Engineer: The target is a carrier domain-containing protein from the Terrabacteria group, possibly a single domain of it.

Target sequence: MPTQQYTEKEVEAILKRQISKEFMYNKPEVILDNQSLLIDEEIIDSLGIFVLISFMEEQFQIKINPDEVLLDNFETIDTIKSLVMSKLGSL

Starting minibinder: MSARIIRRLAERAGLTYLLRGGSEEAEERAVRVARRILEILESPEYMRNLERAREERRRRGLPPSPRVEEMIRLREEFLRVLEEEEQ

Predicted complex (target, then binder):
Amino acid sequence: MPTQQYTEKEVEAILKRQISKEFMYNKPEVILDNQSLLIDEEIIDSLGIFVLISFMEEQFQIKINPDEVLLDNFETIDTIKSLVMSKLGSL
Amino acid sequence: MSARIIRRLAERAGLTYLLRGGSEEAEERAVRVARRILEILESPEYMRNLERAREERRRRGLPPSPRVEEMIRLREEFLRVLEEEEQ
């Protein structure tokens, strides 16, 4: 059985692209990096977390448990990437 | 749950950018997103995590976390709209 179909680098690139597109559409010149504080800098609001969850579940064919929906897991691209990699590893 | 009710939830929750196109695909995405949001918001595990975060701040003498309170209000609004539409 395959345990993973995405590399960490691919997950990172997909997340950056989607977050830039979905949540920074009116600021196309802003550069998003892996350590950008998505919640503190108001790049993603409370509703945006759920929009991103829906995207990740469809894109990566994973299911994020309700108990994993924590602000700490969505703080940066790196923490979101770690969550996705964890879910991919448990498939 | 009907697409009409889920569309209403999406509008009240601010998913209007997903509905702006008016296309069948945009509506289908908005329905999927709103339905998934509701599934998570209704989960006892999710609510317990929010309550725990709120209680920990209170116990430490810190002011309420704006983000935790926003998430709680989002949950309350979704559930309230759902109850109104299911009448």

Analyst: All structures and binding outcomes here are computed predictions, not measurements.

Engineer: The first variant changes the binder by A to F at position 13, R to Y at 36 and R to F at 67. A13 grazes target L47, R36 bonds to target E57 and the I64 backbone, and R67 touches target I39 and L71. What happens?

Analyst: It ranks lower, so the starting design remains the template. The binder shifts, bringing Y36 and F67 against target F50. Losing the E57 salt bridge and a hydrogen bond to the I39 backbone may outweigh that packing, though no mutation is isolated.

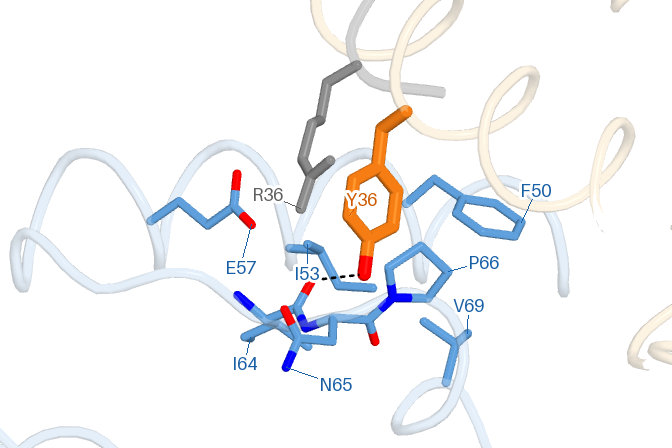
R to Y at position 36, with the old side chain gray, the new one orange, and target residues including F50, E57 and I64 blue. Here and below, any dashes link polar atoms that lie close in one sampled model; only those that persist from model to model count as bonds in the text.

Engineer: What about Y to W at position 46? This helix 4 tyrosine rests against target F50 and V69.

Analyst: It scores about level with the template and is not kept. Tryptophan reaches the same residues, suggesting that either aromatic ring can cover this nonpolar patch.

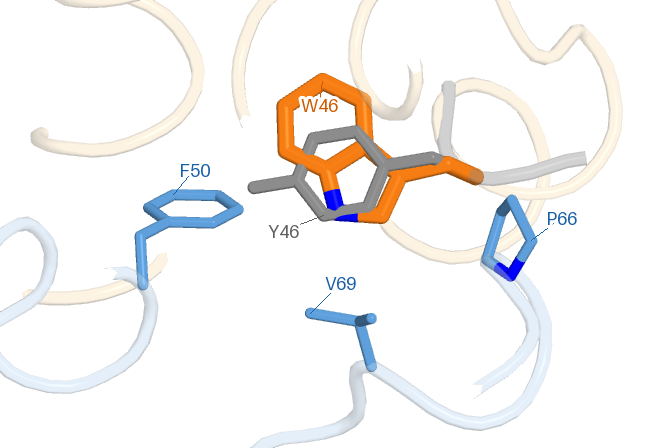
Y to W at position 46, with target F50, P66 and V69.

Engineer: Take A to N at position 13, R to Y at 32 and Y to N at 46. A13 lies near target L47, R32 pairs with target E58, and Y46 covers target F50 and V69.

Analyst: The modelled interface deteriorates. Y32 meets target S54 and E57 instead, while N46 contacts target P66 and leaves F50 and V69. Replacing a ring with a small polar group is a plausible cost, but the mutations cannot be separated.

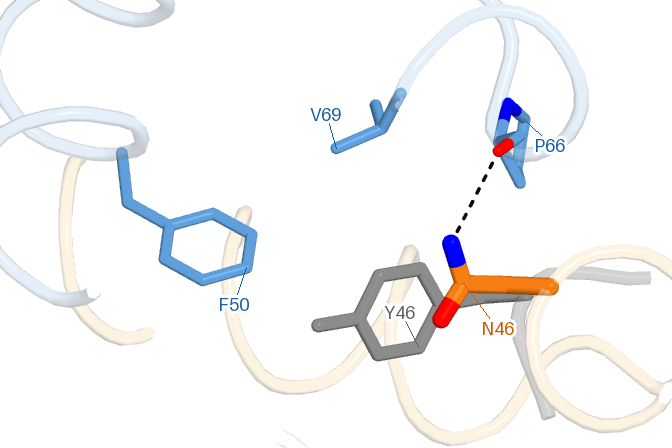
Y to N at position 46, with target F50, P66 and V69.

Engineer: How about R to L at position 29, M to S at 71 and L to Q at 74? R29 forms a salt bridge with target E22. On helix 5, M71 touches target L71, and L74 touches target S46 and F50.

Analyst: That is a far poorer predicted binder. L29 has no steady partner, S71 hardly reaches the target, and Q74 keeps S46 but loses F50. Stripping nonpolar bulk from helix 5 probably contributes, although each mutation's share is unknown.

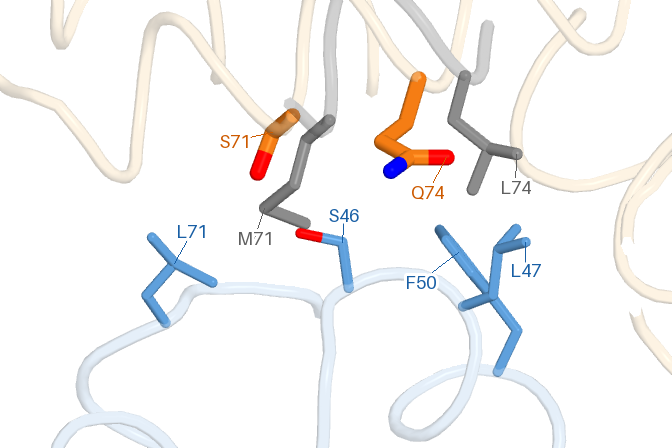
L to Q at position 74 and M to S at 71, with target S46, L47, F50 and L71.

Engineer: And R to Y at position 36 alone? From helix 3, the arginine pairs with target E57 and bonds to the I64 backbone, close to the target's positive K63.

Analyst: Predicted affinity decreases sharply. Tyrosine keeps the backbone bond and meets target F50 and I53, but the salt bridge disappears, and binder I40 and L41 lose contacts. The charge probably matters, and the ring may also disturb its neighbours.

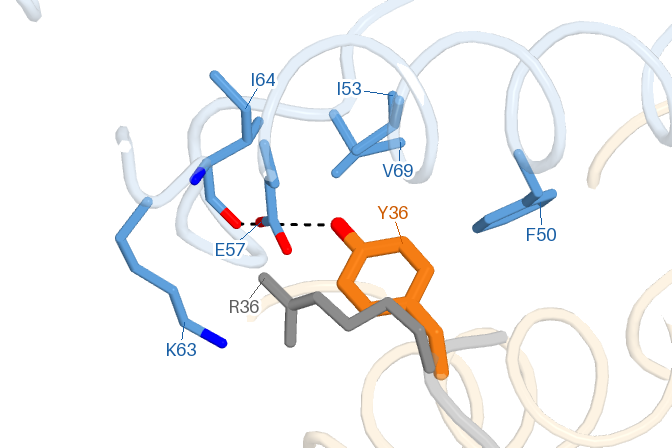
R to Y at position 36, with target F50, I53, E57, K63 and I64.

Engineer: Next is V to W at position 68, on helix 5, where valine only brushes target L71.

Analyst: It scores below the template. Tryptophan lies more fully against L71, and binder M71 gains target F50, so the contacts do not explain the drop.

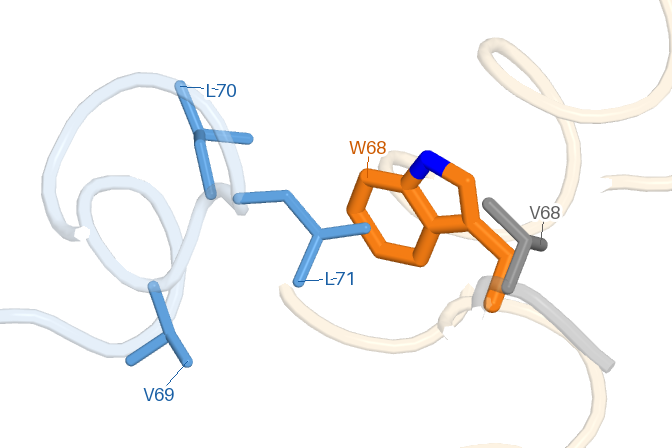
V to W at position 68, with target V69, L70 and L71.

Engineer: Consider I to M at position 40, N to H at 49 and E to I at 70. I40 sits among target F50, I53, P66 and V69. N49 touches target L70 and bonds to the D67 backbone, and E70 meets target S46.

Analyst: This variant ranks far lower. The prediction cannot place the binder reliably, so there are no new contacts to interpret and no single mutation to blame.

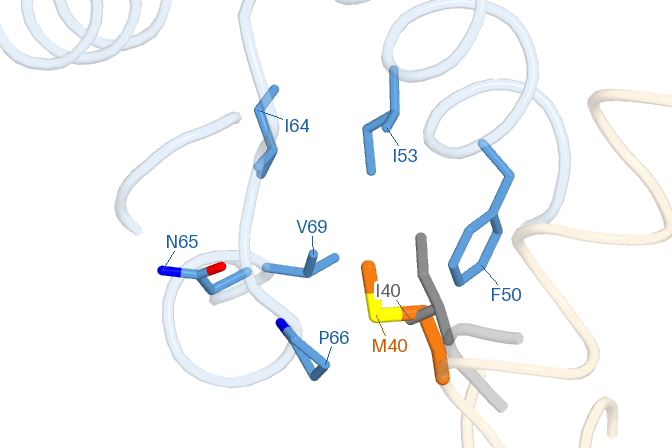
I to M at position 40, with target F50, I53, P66 and V69.

Engineer: What does N to K at position 49 do? This is the helix 4 asparagine at the target's D67 backbone and L70.

Analyst: It makes a poorer predicted binder. Lysine touches both residues without the hydrogen bond, and binder Y46 loses target F50. That bond also vanishes harmlessly with tryptophan at 46, so the longer side chain's fit may matter too.

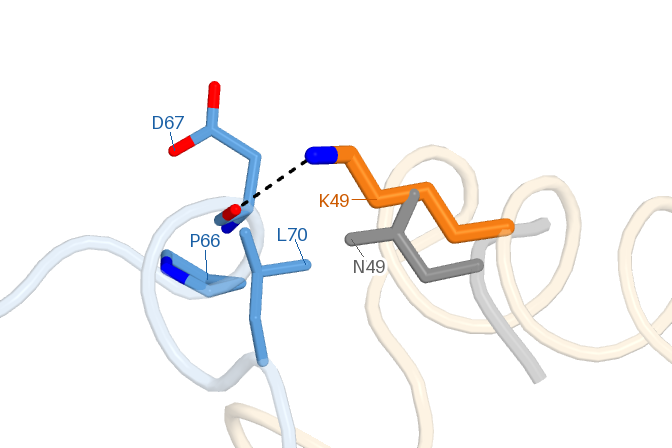
N to K at position 49, with target P66, D67 and L70.

Engineer: And I to M at position 40 by itself, where helix 3 meets target F50, I53, P66 and V69?

Analyst: Predicted affinity decreases, and the starting design is still the template. Methionine retains all those partners except I53. Branched, less flexible isoleucine may simply fit this nonpolar site better.

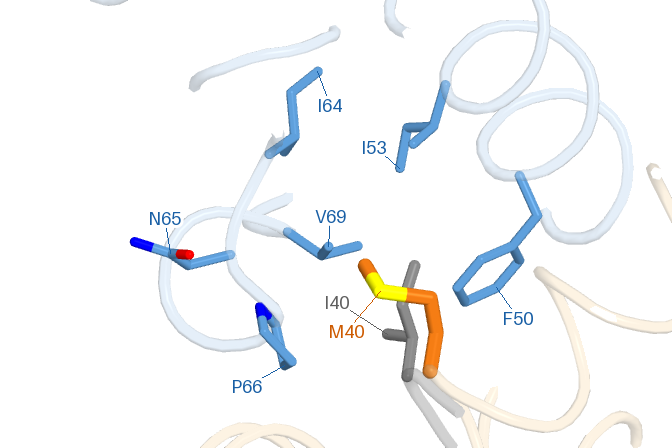
I to M at position 40, with target F50, I53, P66 and V69.

Engineer: Now take I to M at position 37, L to F at 41 and V to I at 68. I37 and L41, on helix 3, both touch target F50, while V68 skims target L71.

Analyst: The modelled interface improves, and this variant becomes the template. M37 spans target L47 and F50, F41 lies against F50, and binder V33 now reaches it too. I68 stays marginal, and binder I40 loses target I53. Fuller nonpolar enclosure of F50 is a likely reason, though the credit belongs to the set.

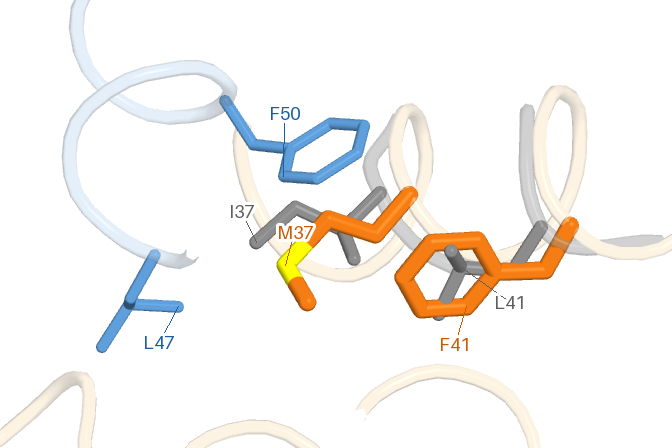
I to M at position 37 and L to F at 41, with target L47 and F50.

Engineer: On that template, what about R to E at position 29? The helix 3 arginine pairs with target E22.

Analyst: The ranking hardly moves, and arginine stays. E29 loses the salt bridge and only grazes target V51. That ion pair seems to contribute little, which points toward helix 5 in the earlier variant with leucine here.

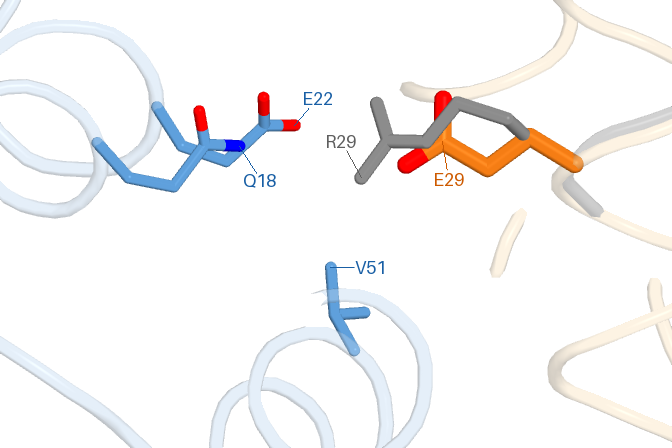
R to E at position 29, with target Q18, E22 and V51.

Engineer: How does A to I at position 13 fare? This helix 1 alanine scarcely reaches target L47.

Analyst: It scores about the same and is not adopted. Isoleucine makes equally faint contact, so the position is probably too peripheral for extra bulk to help.

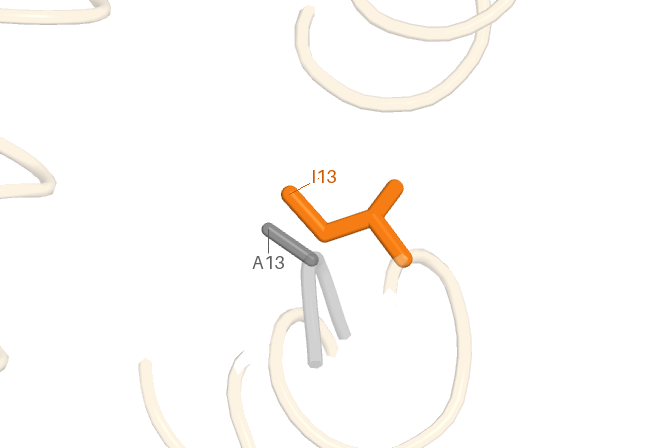
A to I at position 13, with no target residue close enough to draw.

Engineer: And G to L at position 14, a loop residue just brushing target L47?

Analyst: Predicted affinity is essentially unchanged, so glycine stays. L14 finds no steady partner. Binder L15 loses target L47, while binder Y17 and R20 gain target V51 and E22 respectively, changes that may cancel out.

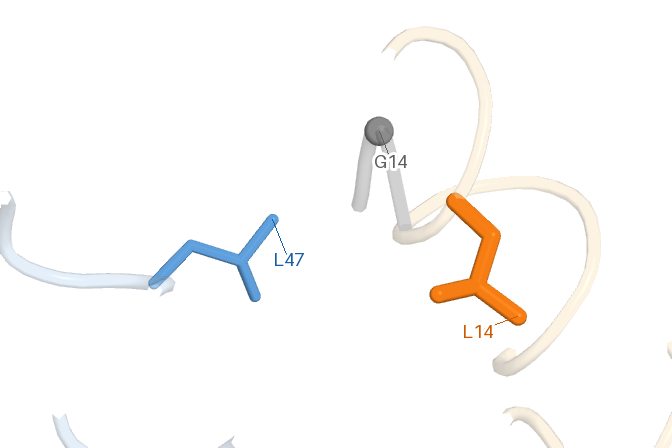
G to L at position 14, with target L47.

Engineer: What about V to A at position 81? This helix 5 valine has no lasting contact with the target.

Analyst: The variant ranks higher and becomes the template. Alanine has no steady contact either, so the contacts offer no explanation. An effect on how the binder's helices settle together is possible, but speculative.

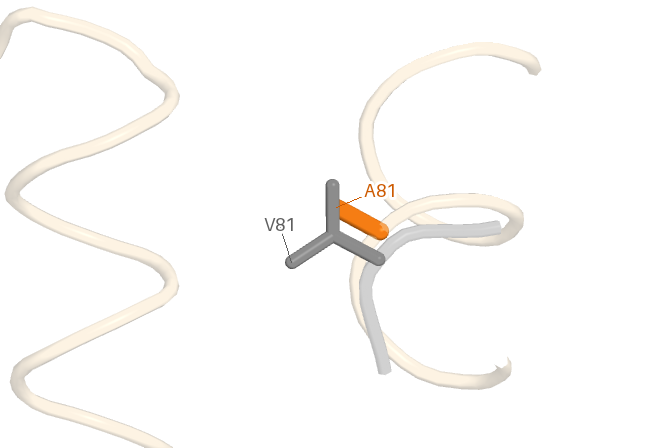
V to A at position 81, with no target residue close enough to draw.

Engineer: Next is S to E at position 43, in the loop resting on target P66.

Analyst: The modelled interface holds steady, and the template keeps serine. Glutamate also rests on P66, and its charge finds no partner, which may be why it adds nothing.

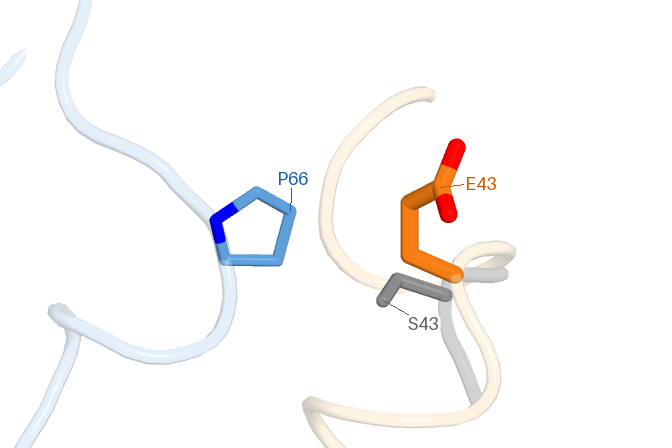
S to E at position 43, with target P66.

Engineer: What follows from R to H at position 32, where helix 3 makes a salt bridge to target E58?

Analyst: It ranks alongside the template and is not kept. Histidine loses the bridge and just skims target S54. Binder R67 trades target L71 for a salt bridge with target E42, so the E58 pairing may be either dispensable or compensated.

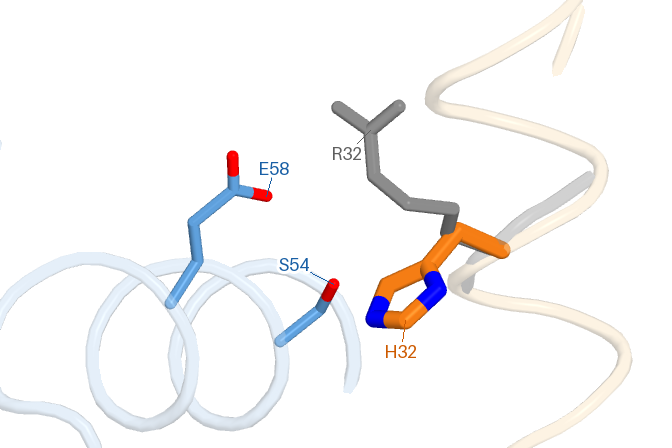
R to H at position 32, with target S54 and E58.

Engineer: Take V to Y at position 33, Y to W at 46 and N to E at 49. V33 touches target F50, V51 and S54, Y46 covers target F50 and V69, and N49 meets target D67 and L70.

Analyst: It scores below the template. Y33 loses F50, and E49 loses L70 and the D67 backbone bond, although W46 adds target P66 and a bond to the V69 backbone. Tryptophan alone is neutral on the earlier template, so suspicion falls on bulk at 33 or a negative charge beside target D67.

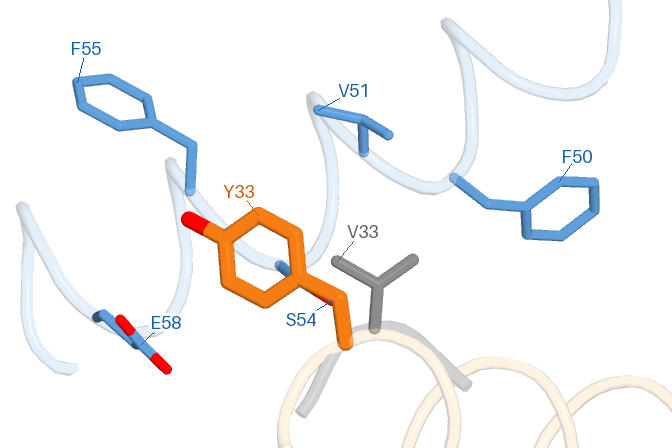
V to Y at position 33, with target F50, V51, S54, F55 and E58.

Engineer: And R to K at position 32, again the partner of target E58?

Analyst: Predicted affinity stays about level, and arginine is retained. Lysine preserves the salt bridge, as expected of another long, positive side chain.

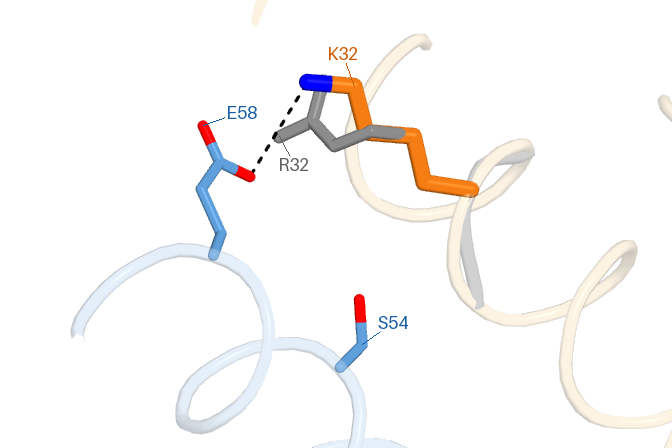
R to K at position 32, with target S54 and E58.

Engineer: Which design is best overall?

Analyst: The one carrying I to M at position 37, L to F at 41, V to I at 68 and V to A at 81. It ranks far higher than the start, with a confidently predicted interface.

Final sequence: MSARIIRRLAERAGLTYLLRGGSEEAEERAVRVARRMLEIFESPEYMRNLERAREERRRRGLPPSPRIEEMIRLREEFLRALEEEEQ

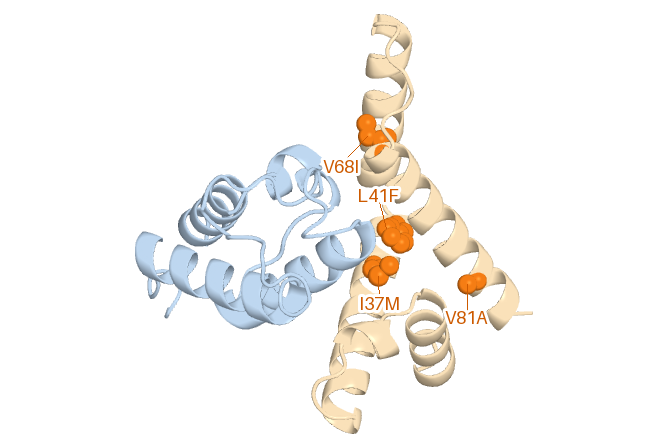
The final complex, with the target pale blue, the binder pale orange and side chains that differ from the start as orange spheres.

Engineer: What does this target want from a binder?

Analyst: The predictions favor close nonpolar packing around target F50 and nearby L47, V51 and V69. The binder supplies it through compact V33, M37, branched I40 and F41 on helix 3, an aromatic ring at 46, and M71 and L74 on helix 5. Around that core, they favor arginine at 36 for target E57 and the I64 backbone, and asparagine at 49 for the target's D67 backbone. Alanine is preferred to valine at 81, for unclear reasons.

Binder positions 13, 14, 29, 32 and 43 tolerate the single mutations tried. The predictions disfavor tyrosine at 36, methionine at 40, lysine at 49 and tryptophan at 68. Combined variants also caution, less certainly, against bulk at 33, a negative charge at 49, and small or flexible polar replacements at 46, 71 and 74.